Engineer: What surface does this nanobody cover on its target, a nuclear transport factor 2 family protein from Actinomycetes?

Analyst: It lies across several strands, an acidic loop and neighbouring helices, a surface that mixes exposed tryptophans with charged side chains. The structures and binding effects here are all computed, and none is measured.

Engineer: The target sequence is: MDAMRLDEVGVREQLVGAALDYLDGWFDGDVDRMRRALHPSLAKRSPGPDGELDELSAAWLVGATAEGRGRSRDVPDRAIDVEVVDVHGDIAAVVVRSAVYREYLHLVRDQAGWRIINVLWAWT

The starting nanobody is: DVQLQESGGGLVQAGGSLRLSCAASGSLGDMYSVGWWRQAPGKEREFVARILFSGKIRLADSVKGRFTISIDSAENTLALQMNRLKPEDTAVYYCFAQGQRSYWGQGTQVTVSS

The predicted pose of the binder on its target:
Amino acid sequence: MDAMRLDEVGVREQLVGAALDYLDGWFDGDVDRMRRALHPSLAKRSPGPDGELDELSAAWLVGATAEGRGRSRDVPDRAIDVEVVDVHGDIAAVVVRSAVYREYLHLVRDQAGWRIINVLWAWT
Amino acid sequence: DVQLQESGGGLVQAGGSLRLSCAASGSLGDMYSVGWWRQAPGKEREFVARILFSGKIRLADSVKGRFTISIDSAENTLALQMNRLKPEDTAVYYCFAQGQRSYWGQGTQVTVSS
Repeated sequence: MDAMRLDEVGVREQLVGAALDYLDGWFDGDVDRMRRALHPSLAKRSPGPDGELDELSAAWLVGATAEGRGRSRDVPDRAIDVEVVDVHGDIAAVVVRSAVYREYLHLVRDQAGWRIINVLWAWT
Repeated sequence: DVQLQESGGGLVQAGGSLRLSCAASGSLGDMYSVGWWRQAPGKEREFVARILFSGKIRLADSVKGRFTISIDSAENTLALQMNRLKPEDTAVYYCFAQGQRSYWGQGTQVTVSS
């Protein structure tokens, strides 16, 4: 492995880890995983009925995770698949597919690591 | 599958009030959206009010200031308080919930006489 390939593997693993912290954290009600995965300025949006966007914050998601709202949506087979679409310096795009959700993630890297800053999601 | 059952419809004079209730077999708080739609004879079904997953409430312009929507999590019911009713509010009112699928109730008739 050359240095560029090794670095790409490490970054891919970090991005997959953040996506799993987010989605498994949600389903498990694991606040520490959720908080670790999210940038404080996160905006999570979905198209609603009649085209109205719904918007959630990082704080809202951490609170909802603590309340177990993700547990109530869990299924026996989560079928989580994480696809790293692109990495460019300190920004990345990731698609997460699960039995329940389709989610398009943007991540940013700083000294704290890779964290999710945008989510666009819908029901699978 | 989630089953939705409306109640509280009836005949009321203009200016009066009614409260609709929707009982659900599954958790309403876990839906992307829950709300009310209505259909008058010969017209298309139209949006009345909804509560989004975030807790955000939306009301149709025609009912703002007159209708209030709420969820009772303990009873797992969705309510629509309708005040200052007008003949134009006459319709069948449908409870609606959206998760992975869309679920509709059977409807309850509201008739507002002048």

Numbering runs sequentially along each chain, with no antibody scheme. Each candidate is compared with the template, meaning the best design so far. Does F53A, in CDR2, impair binding?

Analyst: No, it greatly improves predicted binding. The binder's F53 lies against target W26, L56, W60, R69 and R73, whereas alanine touches only W60. Some contacts go, including hydrogen bonds from binder S54 to target D54, but binder Y32 gains a hydrogen bond to D54, M31 a backbone bond to target R69, and W37 contact with target P49. The bulky ring may keep the rest of the binder from settling. This candidate becomes the template.

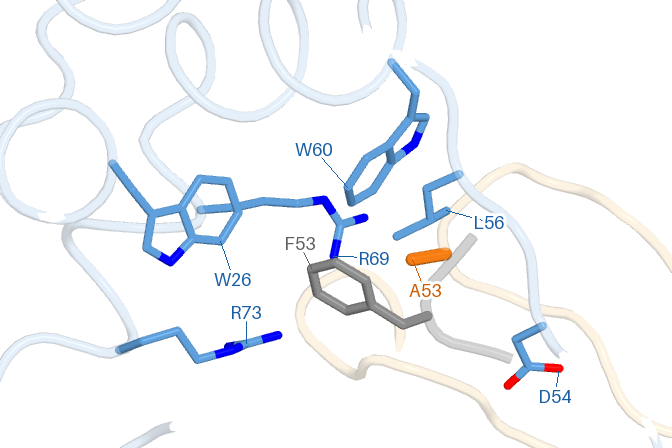
F53A, with the old side chain in gray, the new one in orange, and target residues including W26, L56, W60, R69 and R73 in blue. In every panel, a dashed line is a polar contact in that particular model; the discussion ignores those that don't recur across predictions.

Engineer: Should I expect Y32I, in CDR1, to boost binding?

Analyst: No, expect a steep decline. The binder's tyrosine rests against target D54, W121 and W123 and hydrogen-bonds to S46 and D54. Isoleucine keeps only the tryptophan contacts. The site seems to suit a flat ring with a polar tip, and the template keeps Y32.

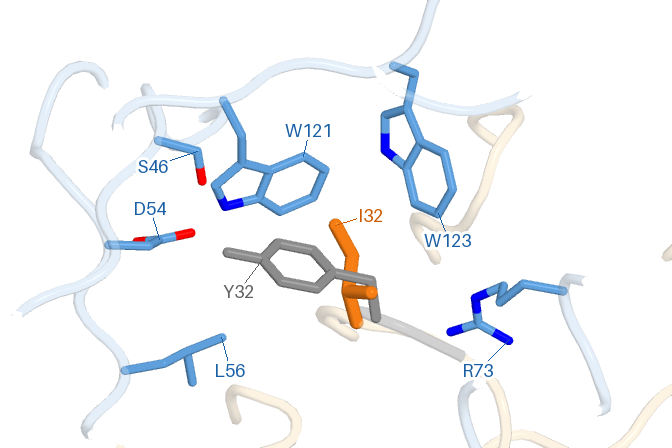
Y32I beside target S46, D54, W121 and W123.

Engineer: Is Y32I together with A53M harmful or helpful to the complex?

Analyst: Very harmful, as predicted here. Isoleucine again loses the tyrosine's hydrogen bonds. Methionine touches only target W60, as alanine does, and the backbone bond from binder M31 to target R69 disappears. Y32I is very costly alone, so all we learn of methionine is that it offers no rescue. Neither edit stays.

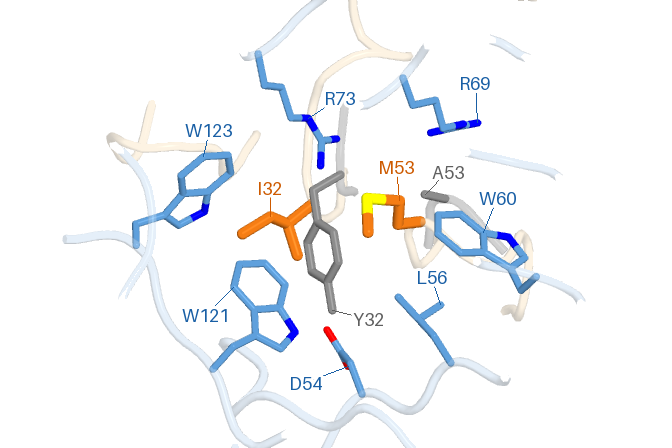
Y32I and A53M among target D54, W60, W121 and W123.

Engineer: Does R58S, in CDR2, make the binder stick better?

Analyst: No, predicted binding is much worse. The binder's arginine forms salt bridges with target D50 and D54, lies along E52 and hydrogen-bonds to the L53 backbone. Serine only hydrogen-bonds to E52. The binder shifts, and its Y32 loses the bond to D54 and the contact with W123. A long, positive side chain probably anchors it on this acidic patch, and R58 stays.

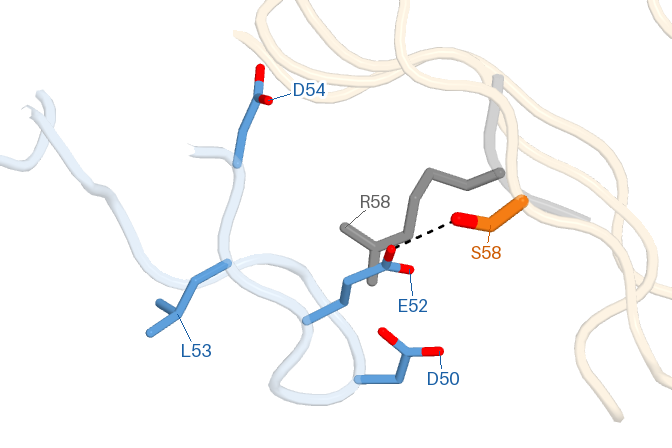
R58S near target D50, E52, L53 and D54.

Engineer: Is the variant with Y32F in CDR1 and Q100L in CDR3 a stronger binder?

Analyst: No, it is predicted to be weaker. Phenylalanine retains target W121 and W123 and reaches L56, but has no hydroxyl for S46 or D54. Leucine adds target R73 and V100 to the glutamine's W123 contact, while binder G99 loses its backbone bond to W123. The missing hydroxyl is a plausible cause, though the edits cannot be separated. Both are dropped.

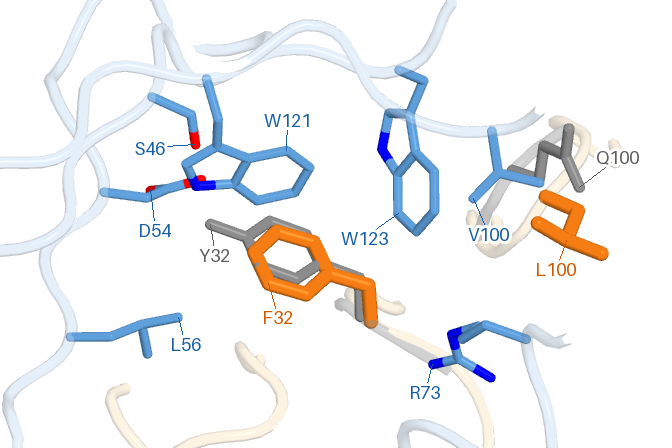
Y32F and Q100L with target S46, D54, V100, W121 and W123.

Engineer: Does M31E, in CDR1, reduce affinity?

Analyst: Yes, predicted affinity falls. The binder's M31 bonds to target R69 through its backbone. Glutamate loses that bond and only grazes R73, so a nearby opposite charge yields no salt bridge. Methionine may support the loop's shape, and it stays.

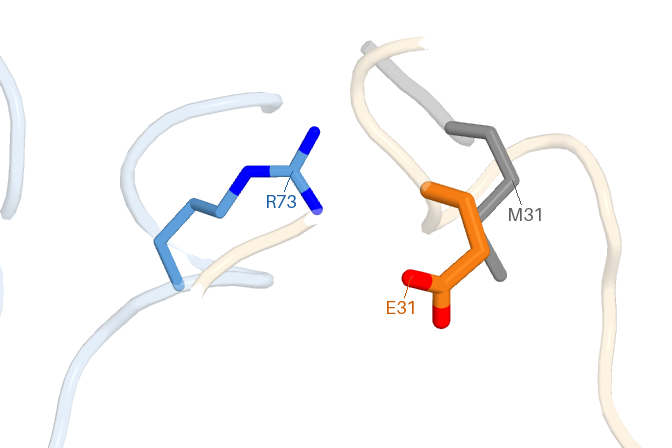
M31E near target R73.

Engineer: Does G29D, in the same loop, impair binding?

Analyst: No, predicted binding is left intact. Glycine and aspartate make the same backbone hydrogen bond to target R69, and the added carboxylate finds no partner. The template keeps G29.

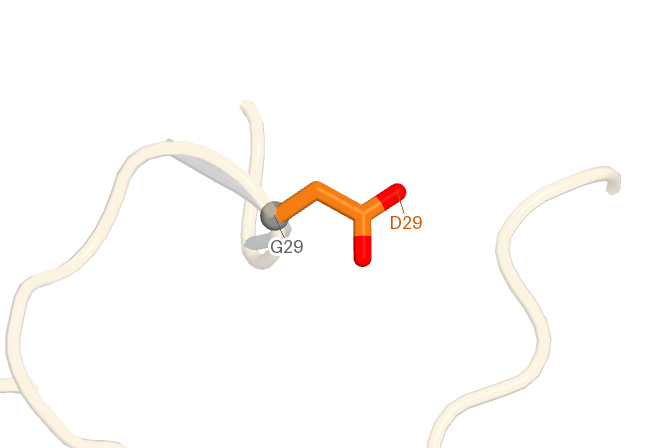
G29D, with no target residue close enough to be drawn.

Engineer: Should I expect R58Y to boost binding?

Analyst: No, expect a large decline. The prediction cannot place this candidate reliably on the target, so there are no tyrosine contacts to interpret. Like serine, tyrosine lacks the charge that arginine offers target D50 and D54, which may explain both results. The template is unchanged.

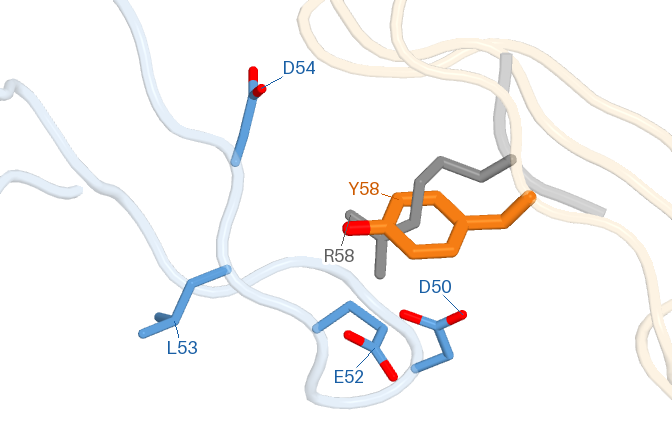
R58Y with target D50, E52, L53 and D54.

Engineer: Is S54A, in CDR2, harmful or helpful?

Analyst: Neither, the prediction is roughly neutral. In the template, the binder's serine only brushes target L56 and W60, so its hydroxyl appears dispensable. Alanine rests against W60 without a clear benefit and is not carried forward.

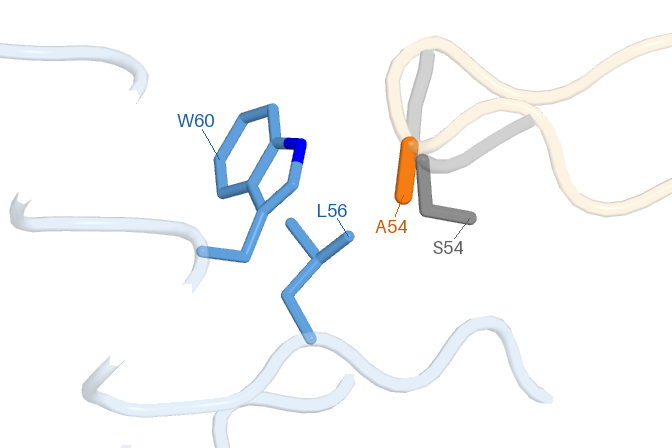
S54A beside target L56 and W60.

Engineer: Does R50F, also in CDR2, make the binder stick better?

Analyst: No, it makes predicted binding worse. Phenylalanine preserves the arginine's contact with target P49 but gives up salt bridges to D50 and D54. Binder S54 regains hydrogen bonds to target D54, apparently too little to compensate. Charge seems to matter here too, and R50 stays.

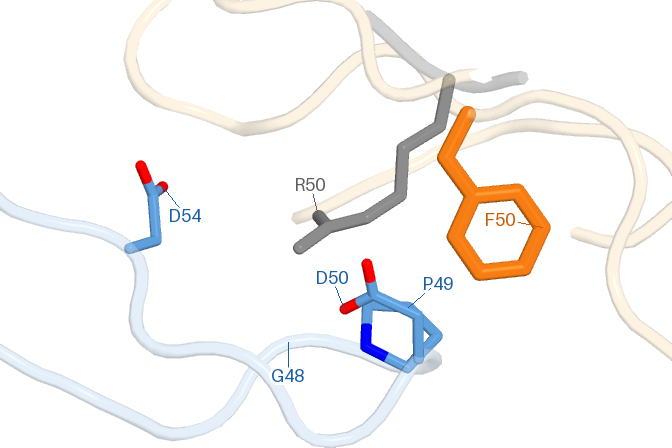
R50F near target P49, D50 and D54.

Engineer: Is the G99A variant, edited in CDR3, a stronger binder?

Analyst: Yes, it is predicted to be stronger. Both residues make a backbone hydrogen bond to target W123, so the contacts do not explain the gain. Alanine restricts the backbone more than glycine and might steady the loop. The template now carries F53A and G99A.

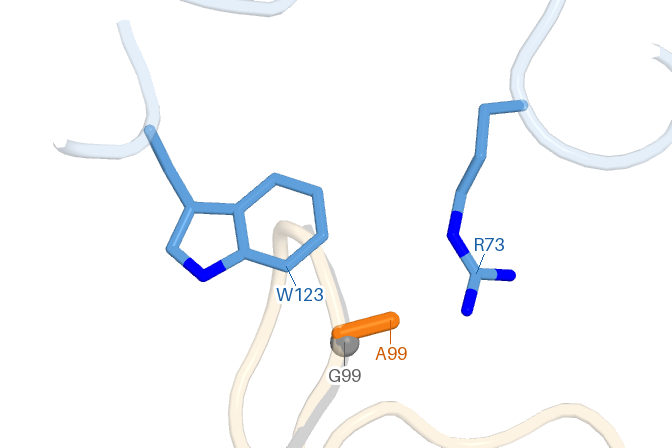
G99A with target R73 and W123.

Engineer: Does F96D, at the base of CDR3, reduce affinity?

Analyst: No, predicted affinity holds steady. The binder's phenylalanine touches target P49, while aspartate makes no lasting contact. Binder A53 gains a backbone bond to target W60, and binder W37 loses touch with D50. The ring seems dispensable, but with nothing gained the template keeps it.

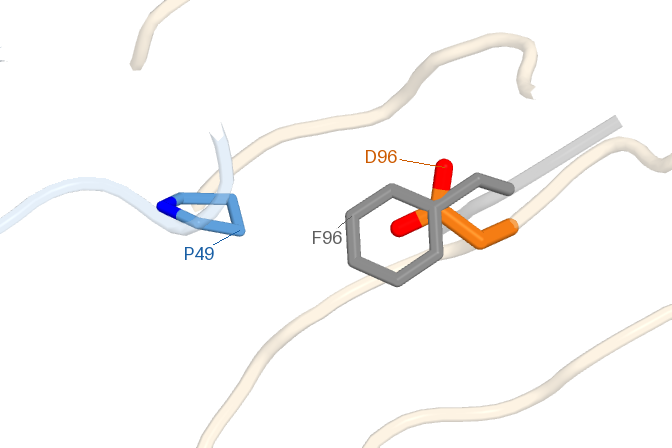
F96D near target P49.

Engineer: Do R50N and R58N together impair binding?

Analyst: Yes, predicted binding is badly impaired. The binder's arginines lose all their salt bridges to target D50, E52 and D54. N50 has no stable contact, N58 merely touches E52, and binder Y32 loses its hydrogen bonds. As with the single replacements, this suggests that the acidic patch needs charge and reach, which short amides lack. The arginines stay.

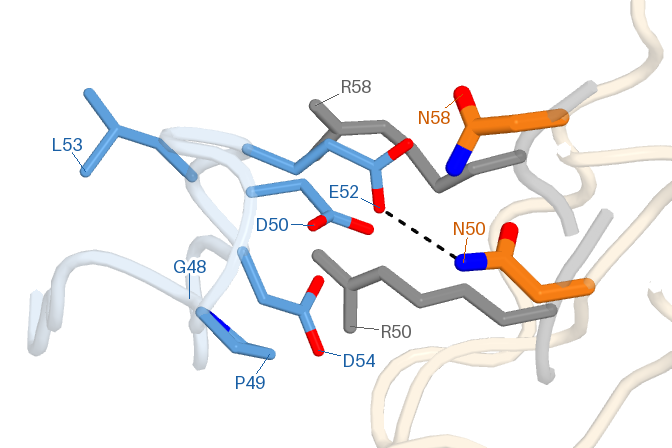
R50N and R58N with target P49, D50, E52 and D54.

Engineer: Should I expect L52I with S54N, both in CDR2, to boost binding?

Analyst: Yes, a boost is predicted. Isoleucine lies against target D54 just as leucine does. Asparagine keeps the serine's W60 contact, adds L56 and hydrogen-bonds to the target's E55 backbone. Its longer polar side chain offers a plausible explanation, but neither edit is tested alone, so the credit belongs to the pair. Both join the template.

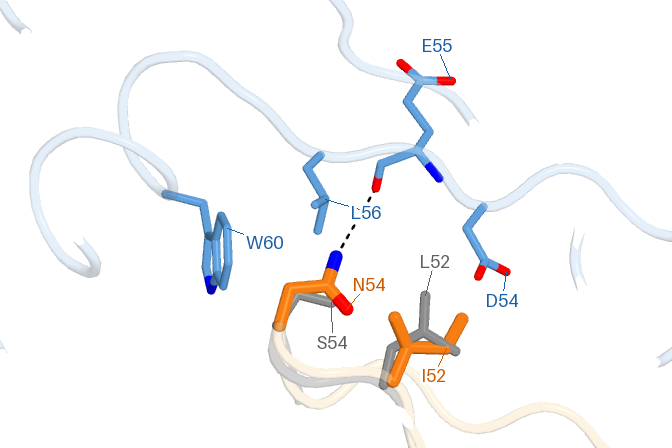
L52I and S54N beside target D54, E55, L56 and W60.

Engineer: Is G29R harmful or helpful?

Analyst: Neither, it is predicted to be about neutral. The backbone bond to target R69 persists with arginine, as it does with aspartate. Since either charge is tolerated, this position probably works through its backbone. Glycine remains.

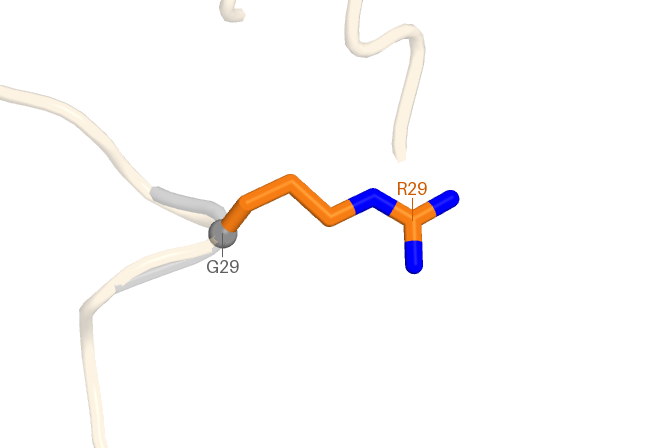
G29R, with no target residue near enough to appear.

Engineer: Does M31I with R50Q make the binder stick better?

Analyst: No, predicted binding is far worse. Glutamine still touches target P49 but loses the salt bridges to D50 and D54. Isoleucine drops the backbone bond to R69 and only skims R69 and R73. Binder D30 gains salt bridges to those arginines, yet binder G29, D30 and A99 lose backbone bonds to the target. Either edit could contribute, and neither is kept.

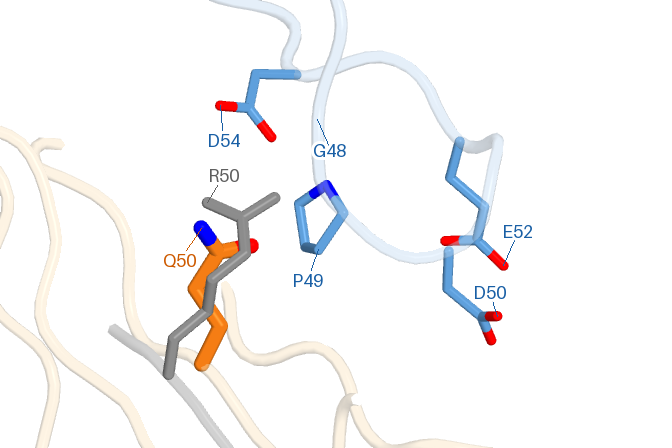
R50Q near target P49, D50, E52 and D54.

Engineer: Is the A53V variant a stronger binder?

Analyst: No, it is predicted to bind about as well. Valine keeps the target W60 contact and adds R69, while binder M31 loses its backbone bond to R69. The site apparently has room for a small branched side chain, though phenylalanine fares much worse. Alanine stays.

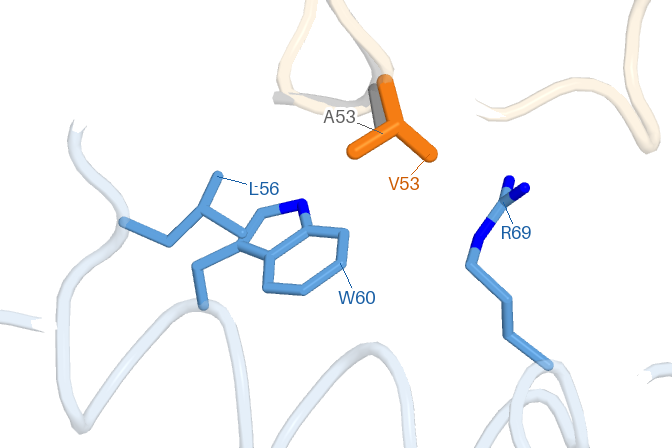
A53V with target L56, W60 and R69.

Engineer: Does Y32I reduce affinity on the current template?

Analyst: Yes, predicted affinity decreases. Tyrosine hydrogen-bonds to target D54 and lies against D54, W121 and W123, whereas isoleucine retains only W121. Binder Q100 also loses contact with target A99 and V100. New bonds from binder D30 to target R69, S72 and R73 evidently fall short of compensating, so Y32 stays.

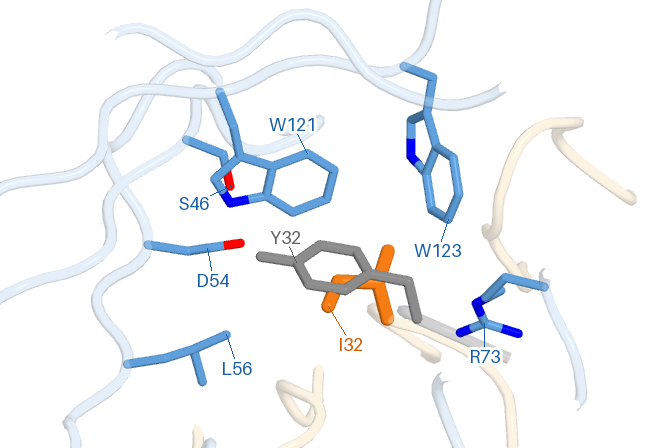
Y32I among target D54, W121 and W123.

Engineer: Which design is best overall?

Analyst: The one carrying L52I, F53A, S54N and G99A. It is predicted to bind far better than the start, with a confidently modelled interface.

Its sequence is: DVQLQESGGGLVQAGGSLRLSCAASGSLGDMYSVGWWRQAPGKEREFVARIIANGKIRLADSVKGRFTISIDSAENTLALQMNRLKPEDTAVYYCFAQAQRSYWGQGTQVTVSS

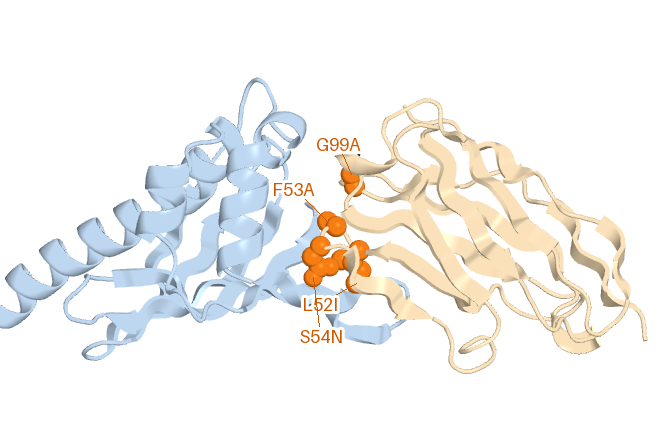
The final complex, with the target in pale blue, the binder in pale orange and the side chains that differ from the start as orange spheres.

Engineer: What does this target want from a binder?

Analyst: The predictions favor tyrosine at binder position 32, with its ring against target W121 and W123 and its hydroxyl at D54. They favor arginines at 50 and 58 facing the acidic patch. In the final model R50 pairs with target D50 and D54, while R58 lies along E52 and bonds to the L53 backbone.

Near target W60, they favor a small residue at binder position 53, either alanine or valine, flanked by I52 and N54 as a pair. Alanine is preferred to glycine at binder position 99, beside target W123, and methionine is the best option seen at 31. Binder positions 29 and 96 tolerate the substitutions tried.

The changes to avoid, on these predictions, are a bulky ring at 53, glutamate at 31, isoleucine at 32 and a neutral replacement for either arginine.